Interviewer: A tryptophan on a strand marks this site on the target, a DUF3085 domain-containing protein from Pseudomonadota.

The target sequence is: MDSRDADICKEIGQLLYDAAPAGSHSIVMRAQLADDDDQAKFEFDAVAENGDSSWFLGSAGLNSRLLELLVEHRRFFVSQNQPKWKLFILVVDVDKGRFSLELKYD

The starting minibinder is: MKRKKVPIKGILYRDEDGEPAIGYEVLNAPDVKLRVDAAEYGDYIFIEIKALGKKAVASYVLPLSSLDKPVELDLELEEEEN

The two are predicted to dock like this:
Amino acid sequence: MDSRDADICKEIGQLLYDAAPAGSHSIVMRAQLADDDDQAKFEFDAVAENGDSSWFLGSAGLNSRLLELLVEHRRFFVSQNQPKWKLFILVVDVDKGRFSLELKYD
Amino acid sequence: MKRKKVPIKGILYRDEDGEPAIGYEVLNAPDVKLRVDAAEYGDYIFIEIKALGKKAVASYVLPLSSLDKPVELDLELEEEEN
Repeated sequence: MDSRDADICKEIGQLLYDAAPAGSHSIVMRAQLADDDDQAKFEFDAVAENGDSSWFLGSAGLNSRLLELLVEHRRFFVSQNQPKWKLFILVVDVDKGRFSLELKYD
Repeated sequence: MKRKKVPIKGILYRDEDGEPAIGYEVLNAPDVKLRVDAAEYGDYIFIEIKALGKKAVASYVLPLSSLDKPVELDLELEEEEN
């Protein structure tokens, strides 16, 4: 069964790839979603080939779309009797075209 | 990597022209200069936090309806410790 989880992570990963500085090898989003599903905090990092990191802002359009996707993801998790996560950490490995997700629950 | 949390007390409100604006005070971090801006985008308010002269940035998104009256916000920025 293709997970709705995986589909949402793919869309987020593509958005992050499109938003990150050119030449990024790794992109990290750390997103905190409020308990009421109405507010999120975002931090974005990109790591270049030489290992240098840069922190970047998204945009209102990107971050608004990310909020919607995060709400959808958490609602899907709850619909599957999973715990309600608080922090969503997605790492995009640009070289390998892969992502990894870490969820934190407080 | 060592990170330091920089707490920020903010008041989000509508200015005389009806546009989102944010007043803010950086707490317990006298060596950190921040710029905090708020803007409306569709049904959302977008808040940007930038540490001046440093790499650290963060953003918040919240619903436009949150701004029916001025709202007090507890914001924070993680800054890389030297």

How do they meet?

Designer: Every structure and outcome here is computed, and none of the binders has been made or measured. The binder's fifth strand pairs with the target backbone, binder S59 with target F42 and binder V61 with target A40. Its third and fourth strands cover a target helix that includes A60, N63 and L67. Binder K55, A56 and V57 gather around that tryptophan, target W55.

Interviewer: Claim: the M1Y and I49N variant binds about as well as the starting design. True or false?

Designer: False; it is predicted to bind far worse. Binder M1, in a loop, only grazes target W55, and I49, on the fourth strand, has no consistent target contact. The variant cannot be placed reliably, so contacts offer no explanation. An asparagine replacing isoleucine may disturb the binder's own fold.

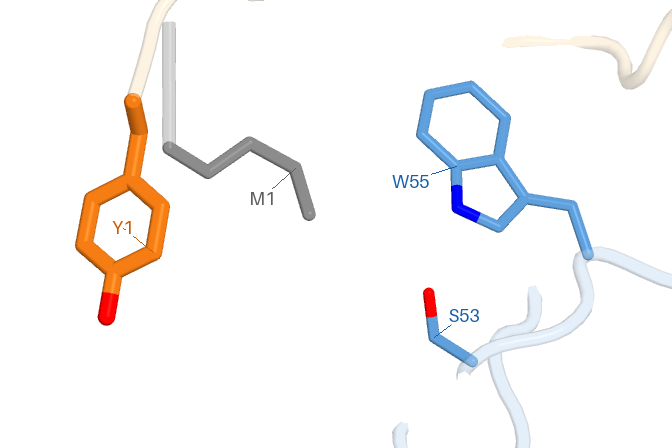
M1Y near target S53 and W55, with the variant laid onto the earlier pose, the old side chain gray, the new one orange and target residues blue. Here and below, any dashes link polar atoms that lie close in one sampled model; some don't hold up in repeat predictions, and the text doesn't count them.

Interviewer: Does F46M with V57I leave binding unchanged?

Designer: No, predicted binding falls steeply, and the pose becomes uncertain. Binder F46, on the fourth strand, originally rests against target S59, A60 and N63, while V57, on the fifth, meets target W55, F56 and L57. Both changes remain hydrophobic, so shape may matter, but neither can be blamed individually.

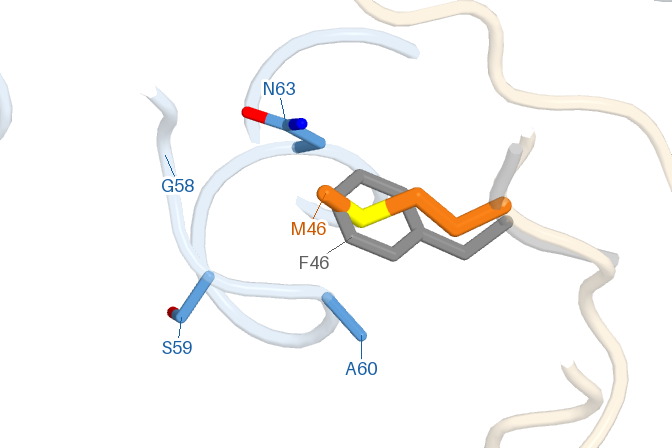
F46M beside target G58, S59, A60 and N63.

Interviewer: Would K55Q with V57W hurt the binder's grip?

Designer: Yes, it should weaken greatly, and no dependable pose emerges. In the starting design, loop residue K55 lies against target W55 and hydrogen-bonds to the backbone of target S53. Glutamine might not preserve that arrangement, or tryptophan might crowd the space that valine fills.

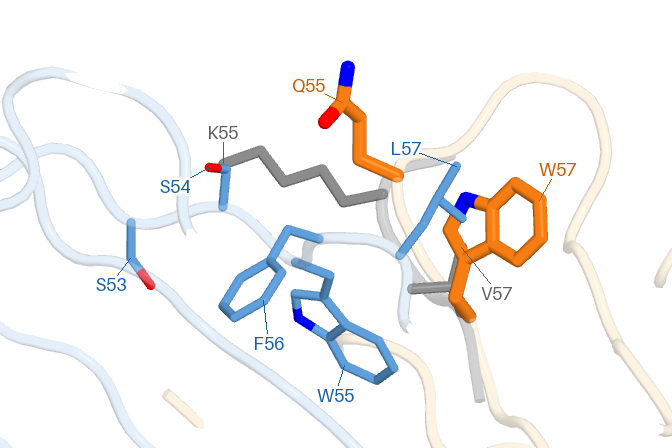
V57W and K55Q with target S53 through L57.

Interviewer: Claim: E48Y binds about as well as the starting design. True or false?

Designer: False; it is predicted to bind better and becomes the incumbent, the design that further changes build on. Both side chains reach from the fourth strand to target L57. An aromatic ring is plausibly a better neighbour for leucine than a carboxylate, which prefers water.

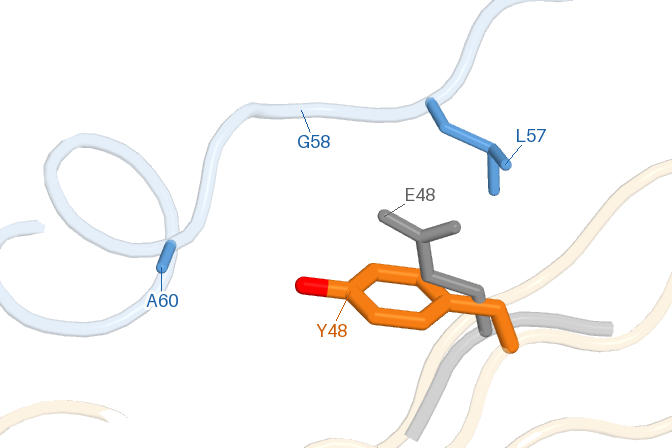
E48Y near target L57, G58 and A60.

Interviewer: Does A56L with E78Q leave binding unchanged?

Designer: No, modelled binding goes down. Binder loop position 56 touches target W55 either way. On the sixth strand, Q78 removes a negative charge near target E43 and also meets W55. However, binder R3 and K55 lose their packing on that tryptophan, so the newcomers may displace more useful partners.

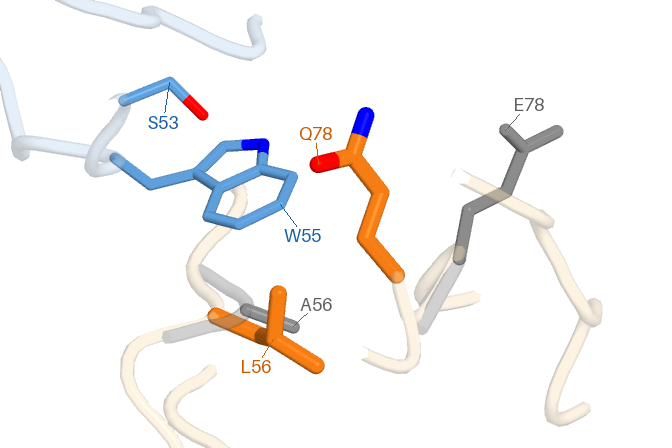
E78Q and A56L near target S53 and W55, with the old binder laid onto the new pose.

Interviewer: Would R3M with A58D hurt the grip?

Designer: Yes, the predicted loss is large, with no trustworthy pose. Binder R3, on the first strand, sits near the like-charged target R30 but forms a salt bridge with target D45, which methionine cannot do. Binder A58, on the fifth, just brushes target K41, F42, E43 and L57. An aspartate there could be repelled by E43.

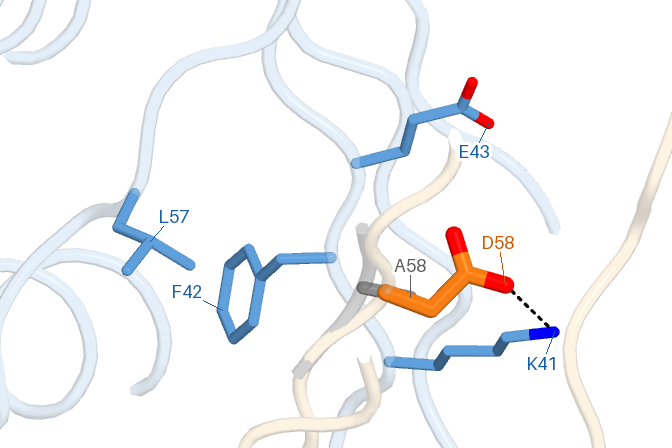
A58D among target K41, F42, E43 and L57.

Interviewer: Claim: S59R and the incumbent bind about equally. True or false?

Designer: False; the variant is expected to bind far worse. Arginine keeps serine's hydrogen bonds to target F42 and N63, and adds contact with target L57 and a bond to the G58 backbone. Meanwhile binder K50 loses target L57, and V61 loses target L67. Fitting a long, charged side chain here may cost more than its contacts repay.

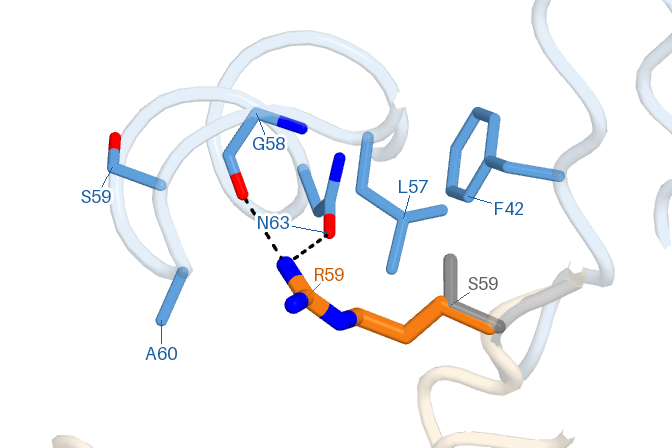
S59R with target F42, L57, G58 and N63.

Interviewer: Does Y60W with E78W leave binding unchanged?

Designer: No, computed binding drops sharply. Either ring at binder position 60, on the pairing strand, lies against target K41. Binder W78 replaces charge repulsion with packing on target E43, while K50 loses target L57. The added bulk may outweigh any electrostatic relief.

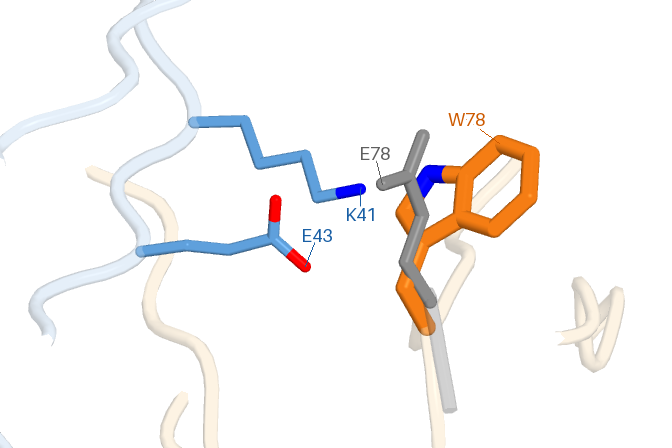
E78W beside target K41 and E43.

Interviewer: Would Y60V with P63R hurt the grip?

Designer: Yes, predicted binding weakens. Binder V60 keeps target K41 and adds Q39. Further along the strand, P63 simply rests on target D38, whereas R63 bonds to the backbone at target D37 and D38 and forms a salt bridge with target E68. These richer contacts don't explain the loss.

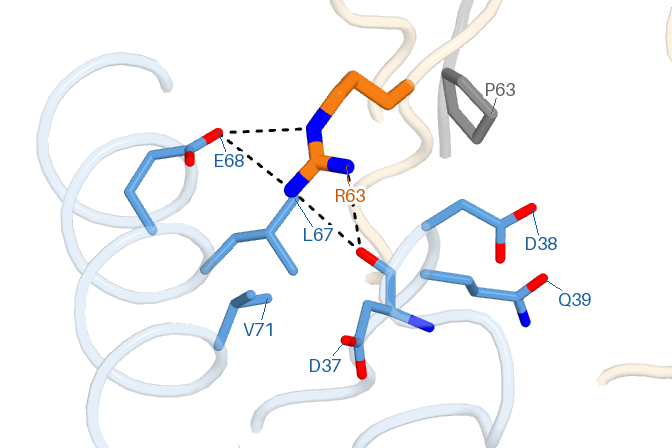
P63R with target D37, D38, Q39 and E68.

Interviewer: Claim: F46N with A58V binds about as well as the incumbent. True or false?

Designer: True, the predictions are about equal, so the incumbent stays. Binder N46 still touches target A60 and exchanges packing on target N63 for a hydrogen bond. V58 settles against target K41 and E43, which alanine only skims. A ring at binder position 46 seems dispensable, at least in this combination.

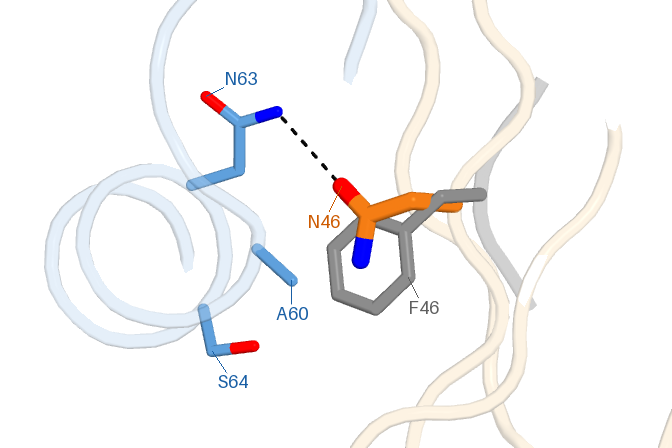
F46N near target A60, N63 and S64.

Interviewer: Does V57L leave binding unchanged?

Designer: Yes, essentially unchanged in the prediction, and it isn't carried forward. Leucine covers target W55, F56 and L57 as valine does, although binder K50 slips away from target L57. The slightly larger hydrocarbon appears to do the same job.

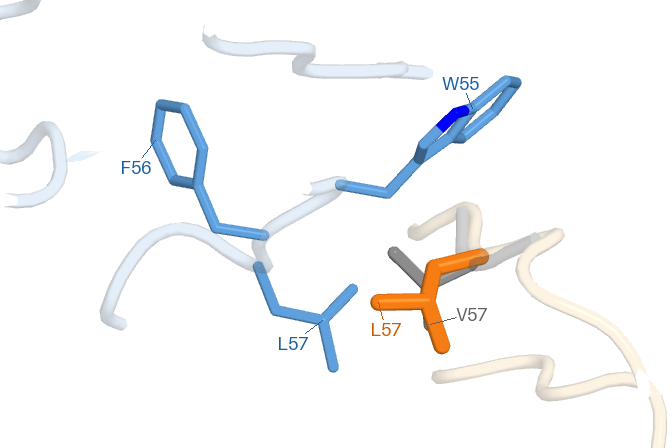
V57L against target W55, F56 and L57.

Interviewer: Would Y60W alone hurt the grip?

Designer: Yes, it is expected to weaken binding. Like tyrosine, tryptophan contacts only target K41. Elsewhere, target S64 passes from binder Y44 to Y41, and binder K55 loses its packing on target W55, suggesting a small shift in seating. The loss is milder than with E78W included, so that change probably adds its own harm.

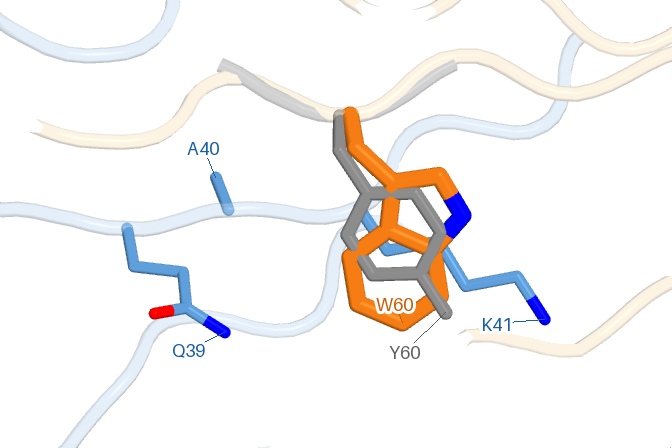
Y60W beside target Q39, A40 and K41.

Interviewer: Claim: V61W and the incumbent bind about equally. True or false?

Designer: False; predicted binding is far worse. Binder V61 nestles among target F42, N63 and L67, between strand and helix. Tryptophan keeps the backbone bond to target A40 but trades L67 for A60 and S64, while binder K50 and K55 lose packing. It is probably too large for this recess.

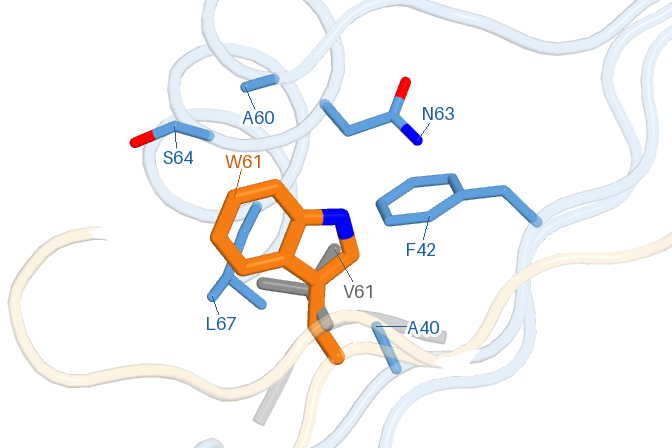
V61W among target A40, F42, A60, N63, S64 and L67.

Interviewer: Does K50F with V61H leave binding unchanged?

Designer: No, modelled binding falls a long way. On the fourth strand, K50 reaches target L57, but phenylalanine finds no lasting partner. Binder H61 keeps the backbone pairing yet leaves target F42, packing only on the helix. That fits a preference for a compact side chain there, though either change could be responsible.

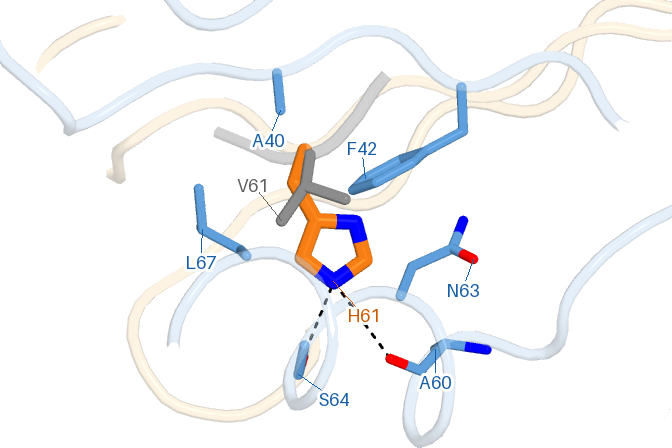
V61H with target A40, F42, N63 and L67.

Interviewer: Would V57K with Y60W hurt the grip?

Designer: No, it is predicted to improve it, and both changes enter the incumbent. Binder K57 retains packing on target L57 and gains a hydrogen bond to the backbone of target W55, while W60 stays on target K41. Since Y60W alone is unfavourable on the same background, the lysine appears responsible. Its hydrocarbon stem can substitute for valine while its amine reaches a backbone carbonyl.

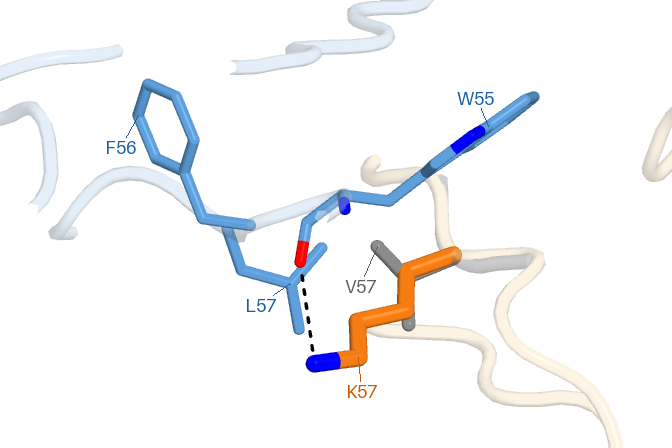
V57K beside target W55, F56 and L57.

Interviewer: Claim: F46L with W60Y binds about as well as this incumbent. True or false?

Designer: False; it should bind better, and both changes are kept. Binder L46 holds target A60 and N63 but gives up the phenylalanine's contact with S64. Binder Y44 now packs there and hydrogen-bonds to target E68, and the restored Y60 still meets target K41. Tyrosine's earlier advantage could account for the gain, so leucine's share is unknown.

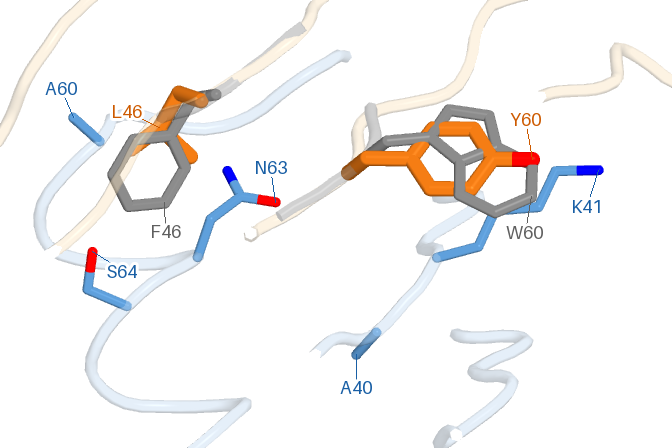
F46L and W60Y with target A40, K41, A60, N63 and S64.

Interviewer: Does A58F leave binding unchanged?

Designer: No, predicted binding drops heavily, and no convincing complex forms. Alanine's faint contact with target K41, F42, E43 and L57 need not mean there is much spare room. A rigid ring may push the paired strands apart.

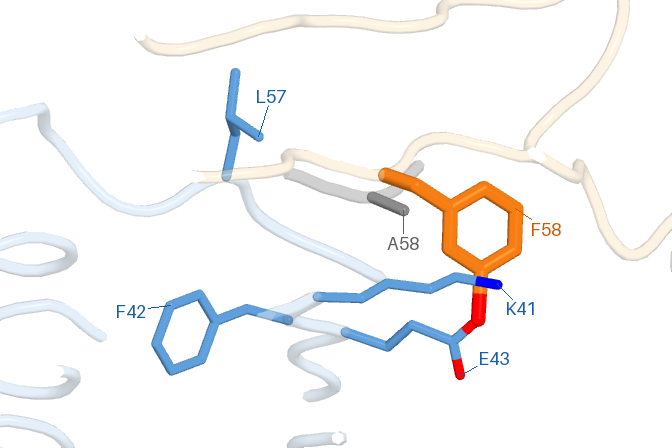
A58F near target K41, F42, E43 and L57.

Interviewer: Which design comes out best overall?

Designer: The one carrying F46L, E48Y and V57K, with position 60 back to tyrosine. It is predicted to bind far better than the start, with a confidently modelled interface.

Its sequence is: MKRKKVPIKGILYRDEDGEPAIGYEVLNAPDVKLRVDAAEYGDYILIYIKALGKKAKASYVLPLSSLDKPVELDLELEEEEN

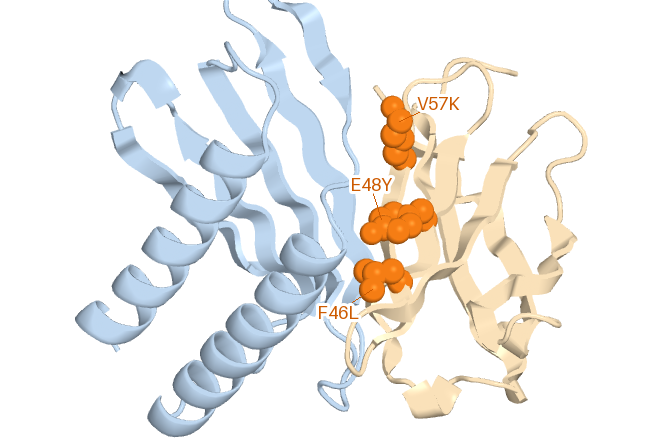
The final complex, with the target pale blue, the binder pale orange and side chains that differ from the start as orange spheres.

Interviewer: What does this target want from a binder?

Designer: The predictions favour a strand paired with target A40 and F42, carrying compact side chains at binder positions 58, 59 and 61, here alanine, serine and valine. At binder position 60, they prefer tyrosine to tryptophan against target K41.

Around target W55 and L57, they favour side chains that combine a nonpolar body with a polar tip. Binder Y48 and K57 both cover target L57 while bonding to the target backbone, and K55 does likewise on target W55. Against the helix, binder Y41 and Y44 provide aromatic packing, and leucine is sufficient at position 46.

They argue against rings at binder positions 58 and 61 and arginine at 59. With less certainty, because those changes come in pairs, they also discourage aspartate at 58 and tryptophan at 57. Extra contacts alone are a poor guide, so judge each change by what the rest of the interface keeps as well as by what the new side chain touches.